Mutating a nanobody against glutaredoxin

The target is glutaredoxin: MKIEIYGIDEPNYRCAGCEQVKKICEESGHKYKFNRIIVMKDGVPTKDDDILHELKQRIEVGILKLPYIFIDNNYVTFSEFKDLIDY

The starting nanobody, numbered sequentially along its chain, is: EVQLVESGGGLVQAGGSLRLSCAASGSIFSNSIMGWYRQAPGKQRVVVASISSSGSPYYSNSVKGRFTISRDNAKNTVYLQMNSLKPEDTAVYYCWLFQSIDNPYWGQGTQVTVSS

Predicted starting complex, target first:
């Protein structure tokens, strides 16, 4: 099972949903790749344009709502994610 | 939607102090980051200081030790205490707020002038 997450992983700019998905992967023993769309640079949240472009190639993004989760290259909702990892 | 209103700018002699305030109104998220940029004549806007919703501050090297940023989450207000002011601190100071992956919100700016 290949799990990829697009979101925010910054101590001073929290994404609660991103933290939940990471916690579930870690507690269930599943490996994952976390792609950081926003990073803190000099105290300012900064978009990573390369990561954002990569995401837009994989899914139509109208309003960017984080996190985005992919299992085996397929976009899944948080509910579907929990079902697929049997959590 | 967010609106930002700065206050507290003015004219001060070198070595003096000013306190800037910025009140945010509208839909303010619990993870928002607030801060201050400044723009000197003929220069680009540069970060001065920022503060997370948990109160973790950042300072640029040019103001570290002289300026203090603080935040009142109940009032959605950020403050910049500016001590030991120098002529090079002369600029328009802009409050900003970042809370989503959208663009930041900006205030209209307040002039700070430090005479030698």
């Amino acid at each position: 099972m290949k799990i990829e997450i697009y979101g925010i992983d910054e101590p001073n700019y929290r994404c609660a949903g991103c933290e939940q998905v990471k916690k579930i992967c870690e507690e269930s023993g599943h490996k994952y790749k976390f792609n950081r769309i926003i990073v803190m640079k000099d105290g300012v949240p900064t978009k990573d344009d390369d990561i954002l472009h990569e995401l837009k190639q994989r899914i139509e993004v109208g309003i960017l709502k984080l996190p985005y989760i992919f299992i085996d290259n397929n976009y899944v909702t948080f509910s579907e994610f929990k079902d697929l990892i049997d959590y | 939607e967010v609106q930002l209103v700065e206050s507290g700018g003015g004219l001060v002699q070198a070595g003096g102090s000013l306190r800037l305030s910025c009140a945010a109104s509208g839909s303010i998220f619990s993870n928002s980051i607030m801060g201050w940029y400044r723009q000197a004549p003929g220069k680009q806007r540069v970060v001065v200081a920022s503060i997370s919703s948990s109160g973790s501050p950042y300072y640029s090297n040019s103001v570290k030790g002289r300026f203090t940023i603080s935040r009142d989450n109940a009032k959605n207000t950020v403050y910049l205490q500016m001590n030991s002011l120098k002529p090079e601190d002369t600029a328009v100071y802009y409050c900003w707020l970042f809370q989503s992956i959208d663009n930041p919100y900006w205030g209209q700016g307040t002039q700070v002038t430090v005479s030698s």

All structures here are modeled, and every effect on binding is a prediction drawn from them, not a measurement.

The first mutant changes the nanobody's serine 50 to phenylalanine, and predicted affinity falls sharply. In the template, for now the starting design, this CDR2 serine hydrogen bonds to the backbone of the target's Gly43. Phenylalanine cannot make that bond and is probably too bulky for the spot, and the mutant has no reliable placement.

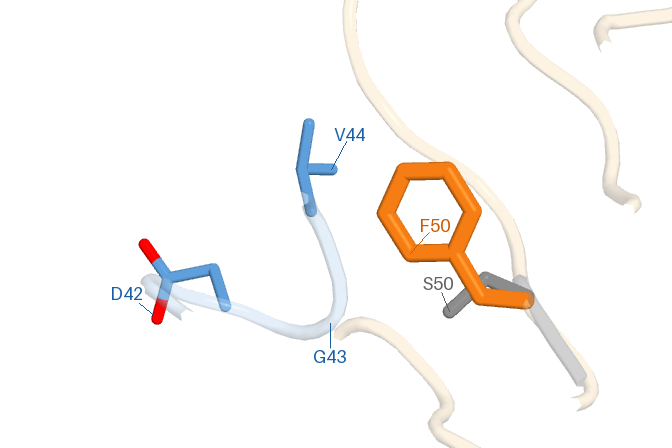
Serine 50 to phenylalanine is overlaid on the template's pose near Asp42, Gly43 and Val44, with the old side chain gray, the new one orange and target residues blue. Only one of the repeated predictions is pictured each time, with dashes for its possible hydrogen bonds; the text goes by what most predictions agree on, which may be fewer bonds.

Changing isoleucine 33 to tyrosine and serine 50 to threonine is predicted to weaken binding. Ile33, in CDR1, normally rests against the target's Tyr13, Met40 and Pro45. Threonine keeps a hydroxyl, while tyrosine adds considerable bulk, but with the binding geometry uncertain, neither mutation can be singled out.

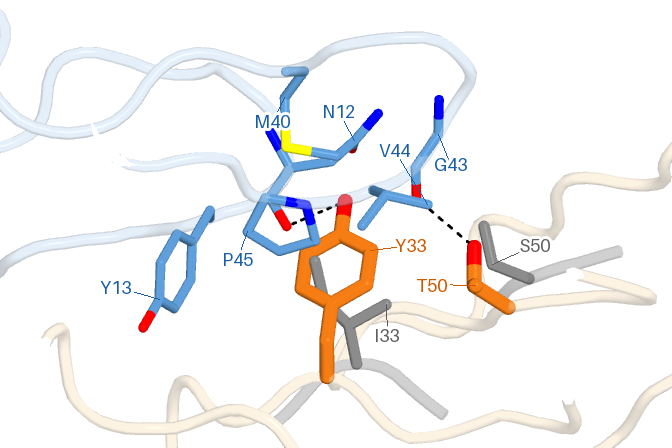
Isoleucine 33 to tyrosine and serine 50 to threonine are shown with target Tyr13, Met40, Gly43 and Pro45.

The next mutant combines isoleucine 33 to tyrosine, isoleucine 101 to leucine and aspartate 102 to threonine. It scores level with the template, which stays in place. Tyr33 keeps the old contacts and adds the target's Asn12. In CDR3, Leu101 retains target Ile38 and Leu66, trades Leu64 for Ile37, and hydrogen bonds through its backbone to Lys47. Thr102 meets target Ile63, where aspartate only grazed Lys47. New contacts evidently need not bring a net gain.

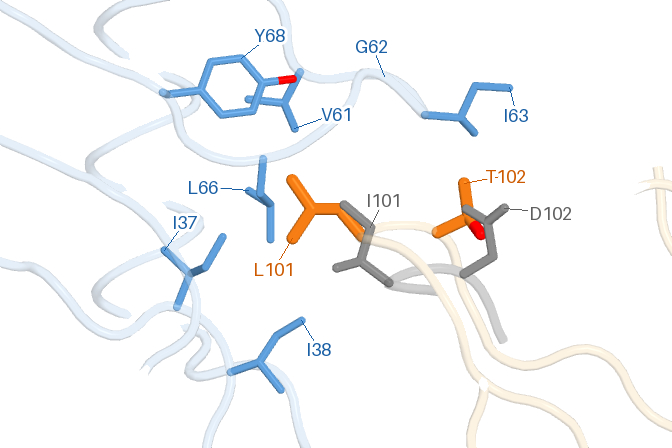
Isoleucine 101 to leucine and aspartate 102 to threonine appear beside target Ile37, Ile38, Ile63 and Leu66.

Together, tryptophan 96 to leucine, phenylalanine 98 to glutamate and isoleucine 101 to lysine are strongly disfavored by the calculation. The original CDR3 residues cover a largely hydrophobic surface of the target: Trp96 lies on Val44 and Pro45, Phe98 on Tyr13 and Pro45, and Ile101 on Ile38, Leu64 and Leu66. Shrinking one and charging the others plausibly spoils this cover, and no dependable complex emerges.

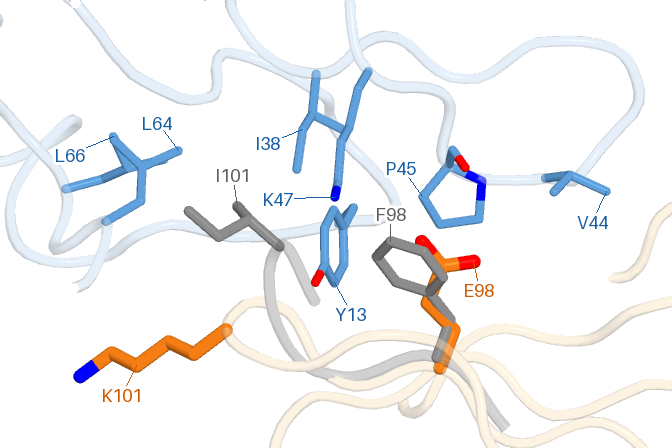
Isoleucine 101 to lysine and phenylalanine 98 to glutamate are overlaid on the template's pose by target Tyr13, Ile38, Pro45 and Leu66.

With serine 56 to glutamine and tyrosine 58 to serine, the mutant scores far below the template. Both positions are in CDR2. Ser56 hardly reaches the target's Asn12, whereas Tyr58 lies against its Asp42 and Gly43. Losing the ring is the likelier cause, though the paired mutations and an unsettled model leave that open.

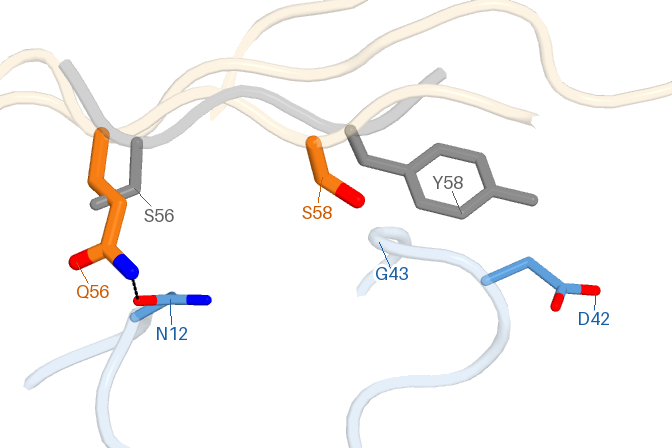
Tyrosine 58 to serine and serine 56 to glutamine are shown near target Asn12, Asp42 and Gly43.

Isoleucine 33 to aspartate with tryptophan 96 to phenylalanine is predicted to be very harmful. Both original side chains touch the target's Pro45. Burying a carboxylate there would be costly, and a smaller ring may cover target Val44 less well. The model cannot place this mutant with confidence.

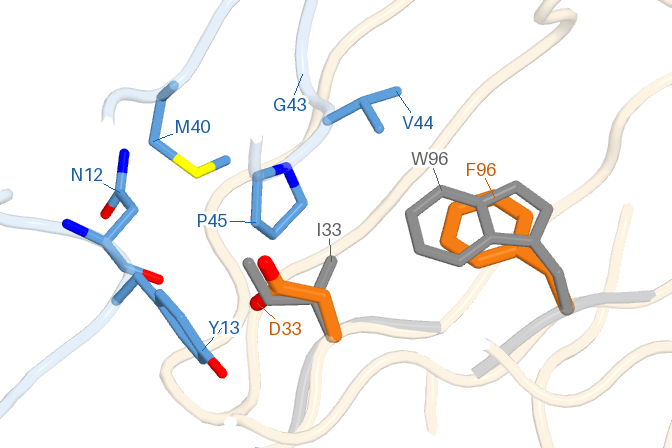
Isoleucine 33 to aspartate and tryptophan 96 to phenylalanine are overlaid on the template's pose around target Met40, Val44 and Pro45.

When isoleucine 33 to arginine accompanies phenylalanine 98 to tryptophan, predicted affinity falls steeply. The template's residues share the target's Tyr13 and Pro45, so enlarging both, and charging one, may overcrowd a nonpolar space. No trustworthy structure is available to confirm this.

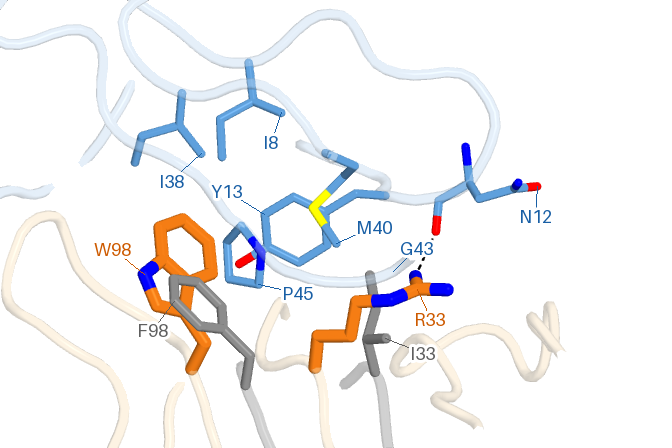
Isoleucine 33 to arginine and phenylalanine 98 to tryptophan appear with target Tyr13, Met40 and Pro45.

The combination of serine 52 to isoleucine, phenylalanine 98 to glycine and serine 100 to aspartate is predicted to be harmless but no help, so the template stands. The nanobody shifts. Ile52 keeps serine's contact with the target's Asn12, while Gly98 gives up Pro45 and only brushes Asn12 and Tyr13. Asp100 leans on target Arg14, replacing a backbone hydrogen bond to Tyr13.

The nanobody's Phe29 and the backbone of its Gln99 also engage Arg14, although Asn31 loses its bond there. Ile33 moves from target Tyr13 to Asn12, and Ile101 leaves Leu64. Gains and losses seem to cancel.

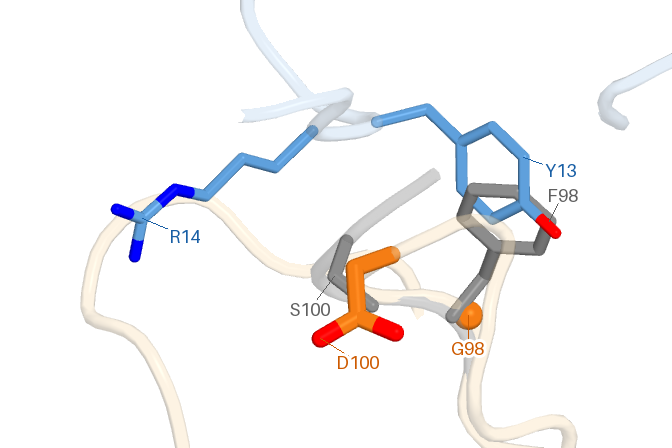
Phenylalanine 98 to glycine and serine 100 to aspartate are shown by target Tyr13 and Arg14, with the old binder laid onto the new pose.

A mutant carrying serine 56 to threonine, tyrosine 58 to asparagine and phenylalanine 98 to leucine is heavily disfavored by the calculation. It removes the rings that meet the target's Asp42 and Gly43 on one side and Tyr13 and Pro45 on the other. Its placement is doubtful, and the penalty cannot be divided among the mutations.

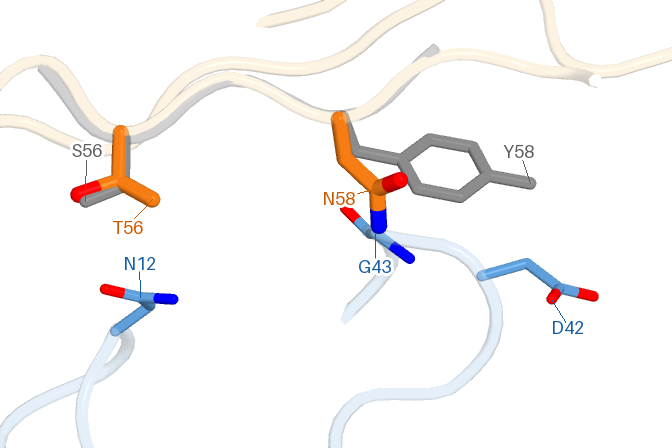
Tyrosine 58 to asparagine and serine 56 to threonine are overlaid on the template's pose near target Asn12, Asp42 and Gly43.

Asparagine 31 to leucine, serine 52 to leucine and serine 100 to alanine are together predicted to weaken binding greatly. The original residues line the target loop containing Asn12, Tyr13 and Arg14. Leucine cannot reproduce the hydrogen bond from Asn31, in CDR1, to the Arg14 backbone, which may contribute, but the modeled complex is too uncertain to say.

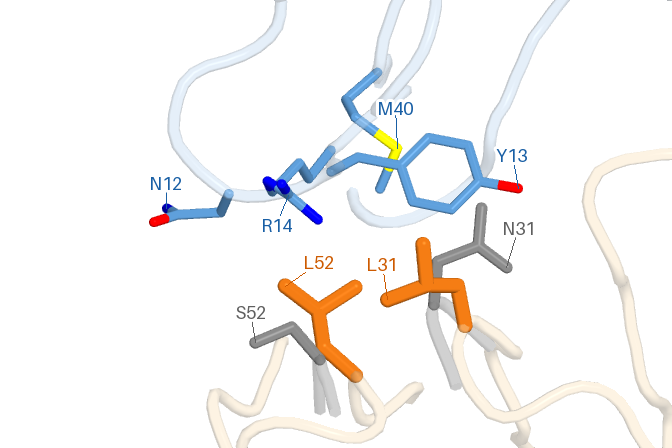
Asparagine 31 to leucine and serine 52 to leucine are shown with target Asn12, Tyr13 and Arg14.

On its own, tyrosine 58 to leucine scores far below the template. No convincing binding mode remains, and this time the cause is isolated. Hydrophobicity alone appears insufficient: a flat ring probably suits the target's Asp42 and Gly43 because glycine leaves the backbone exposed.

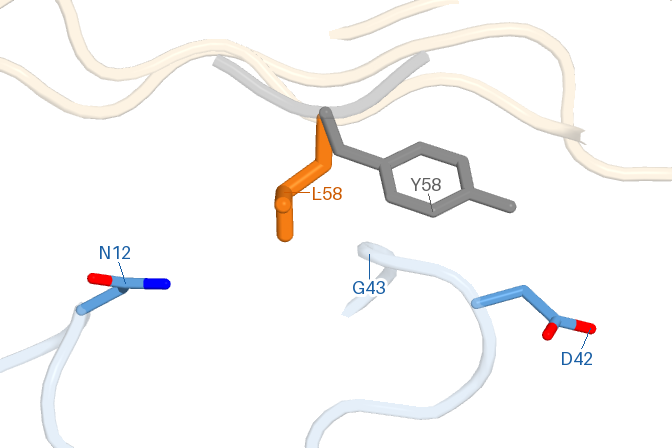
Tyrosine 58 to leucine appears beside target Asn12, Asp42 and Gly43.

Predicted affinity falls a long way with isoleucine 33 to valine, tyrosine 58 to lysine and phenylalanine 98 to proline. The ring over the target's Gly43 is lost again, which may be explanation enough. The other mutations shrink side chains facing target Tyr13 and Pro45, but an unreliable model hides their effects.

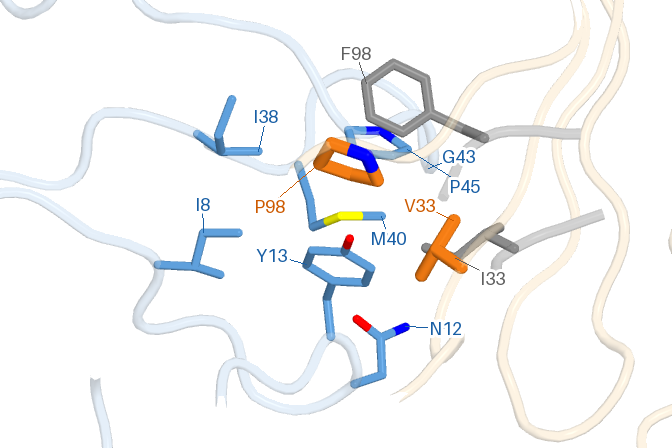
Isoleucine 33 to valine and phenylalanine 98 to proline are shown near target Tyr13, Met40 and Pro45.

Pairing asparagine 31 to isoleucine with glutamine 99 to methionine is predicted to be harmful. Gln99 bonds to the target's Tyr13 through its backbone, which methionine could also do, whereas isoleucine lacks the amide that Asn31 offers the Arg14 backbone. That tentatively implicates position 31, though the mutant's pose is unresolved.

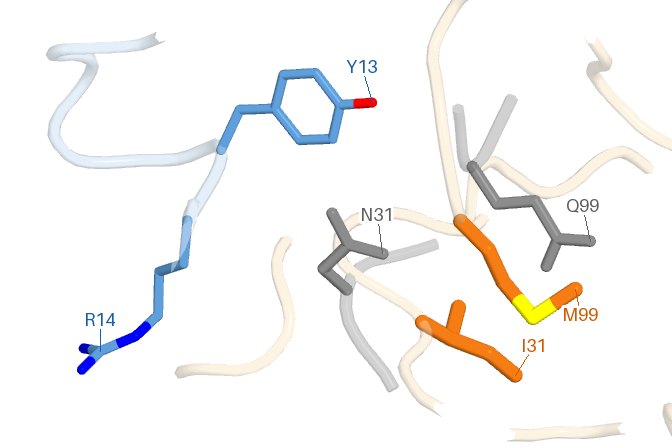
Asparagine 31 to isoleucine and glutamine 99 to methionine appear with target Tyr13 and Arg14.

Phenylalanine 98 to isoleucine, made alone, is predicted to strengthen binding. Isoleucine keeps the target's Pro45 and releases Tyr13. Nearby, the nanobody's Ile101 leaves target Leu64 for Pro45 and Lys47, and Asp102 forms a salt bridge with Lys47. Framework Tyr37 loses target Val44, and Ser100 loses its bond to Tyr13. The compact side chain may let CDR3 settle differently. This mutant becomes the template.

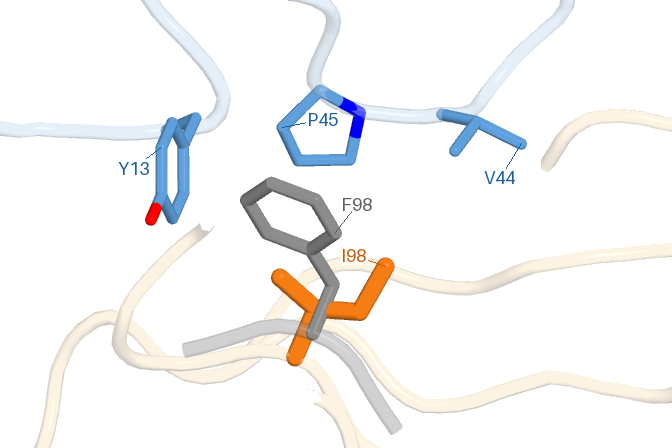
Phenylalanine 98 to isoleucine is shown with target Tyr13, Val44 and Pro45.

Adding serine 50 to threonine and serine 56 to histidine, predicted affinity rises. Thr50 preserves the hydrogen bond to the target's Gly43 backbone and also nestles against that residue, presumably through its extra methyl group. His56 rests on target Asn12, to which Ser56 hydrogen bonds in the template. Neither mutation can take sole credit, and both carry forward.

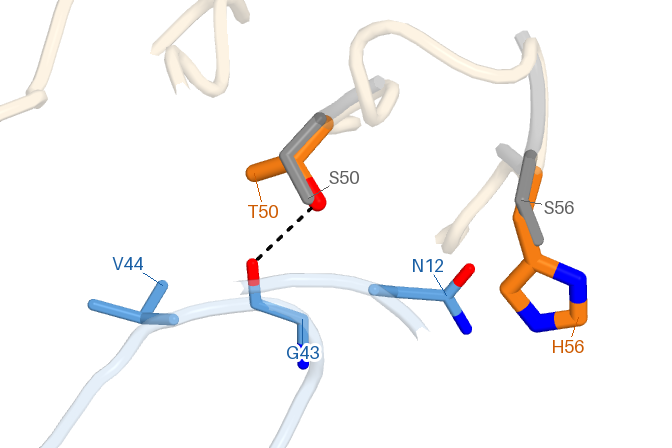
Serine 50 to threonine and serine 56 to histidine appear by target Asn12, Gly43 and Val44.

On this template, isoleucine 33 to tyrosine with isoleucine 101 to leucine is strongly disfavored by the calculation. Tyr33 again adds the target's Asn12 to its contacts. Leu101 keeps target Ile38, exchanges Pro45 for Leu64 and Leu66, and moves its backbone hydrogen bond from Tyr13 to Lys47. These contacts do not readily explain so large a penalty.

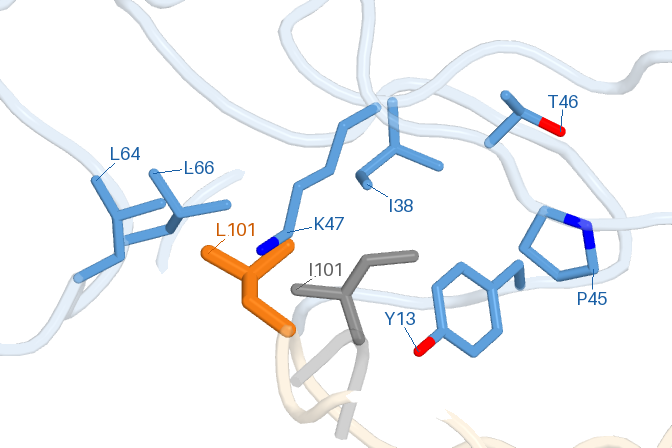
Isoleucine 101 to leucine is shown among target Tyr13, Ile38, Lys47, Leu64 and Leu66.

The mutant with serine 52 to proline, isoleucine 101 to leucine and aspartate 102 to threonine scores above the template and replaces it. Pro52 maintains contact with the target's Asn12, although His56 loses it. Leu101 keeps the backbone bond to target Tyr13 and the contact with Ile38, while moving from Pro45 and Lys47 to Leu64 and Leu66. Thr102 gives up the salt bridge to lie against target Ile38 and Thr46. Trp96 now touches target Pro45, and Ser100 regains its bond to Tyr13. Better nonpolar packing may outweigh the lost charge pair, though the mutations share the credit.

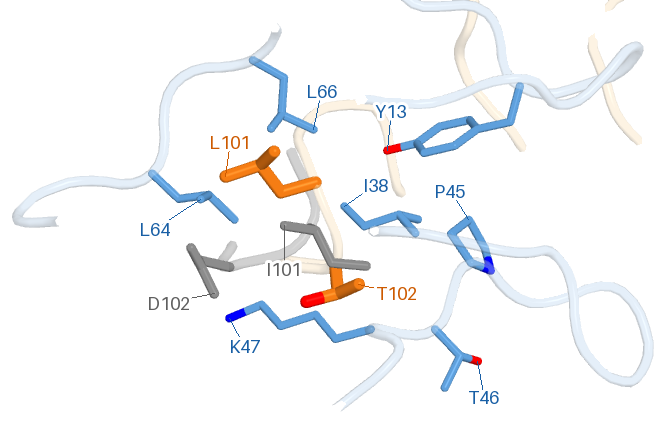
Isoleucine 101 to leucine and aspartate 102 to threonine appear with target Ile38, Thr46, Lys47, Leu64 and Leu66.

Isoleucine 33 to tyrosine together with leucine 101 to proline is predicted to be severely harmful. Tyr33 makes the same contacts as before. Pro101, which has no backbone NH, loses the bond to the target's Tyr13 and retains only Leu64, and Thr102 comes away from target Ile38 and Thr46. Disruption of CDR3 is a plausible cause, but the tyrosine may contribute.

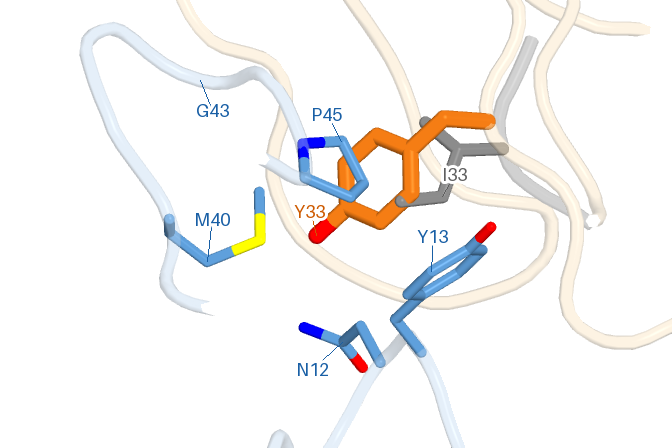
Isoleucine 33 to tyrosine is shown with target Asn12, Tyr13, Met40 and Pro45.

The best design overall carries Thr50, Pro52, His56, Ile98, Leu101 and Thr102. It scores far above the starting nanobody, and its interface is modeled with confidence: EVQLVESGGGLVQAGGSLRLSCAASGSIFSNSIMGWYRQAPGKQRVVVATIPSSGHPYYSNSVKGRFTISRDNAKNTVYLQMNSLKPEDTAVYYCWLIQSLTNPYWGQGTQVTVSS

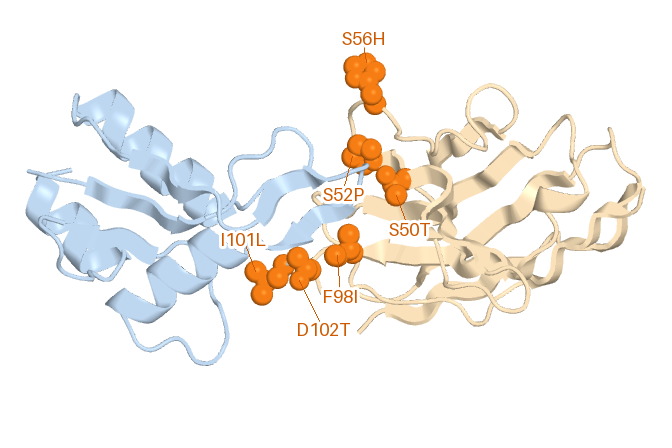
The final complex shows the target in pale blue and the binder in pale orange, with side chains that differ from the start as orange spheres.

The predictions favor a binder that covers the target's Tyr13, Met40, Val44 and Pro45 with hydrophobic side chains: Ile33, Trp96 and Ile98. Isoleucine at 98 is the only gain traced to a single mutation, and shape seems to matter, since the mutant containing leucine there fares badly. Leu101 over target Ile38, Leu64 and Leu66 is favored in company with Thr102 and Pro52.

At the target's Asp42 and Gly43, the calculation prefers the ring of Tyr58 and a small hydroxyl-bearing residue at 50. Along the target's Asn12 to Arg14 loop, it favors Asn31 for its hydrogen bond, plus backbone bonds from binder positions 100 and 101.

The predictions argue against phenylalanine at 50 and against removing the ring at 58. Less directly, because the evidence comes from combined mutations, they disfavor charges at 33, 98 or 101, smaller residues at 96, nonpolar ones at 31 and proline at 101. Tyrosine at 33 can add a contact, yet no mutant carrying it scores above its template.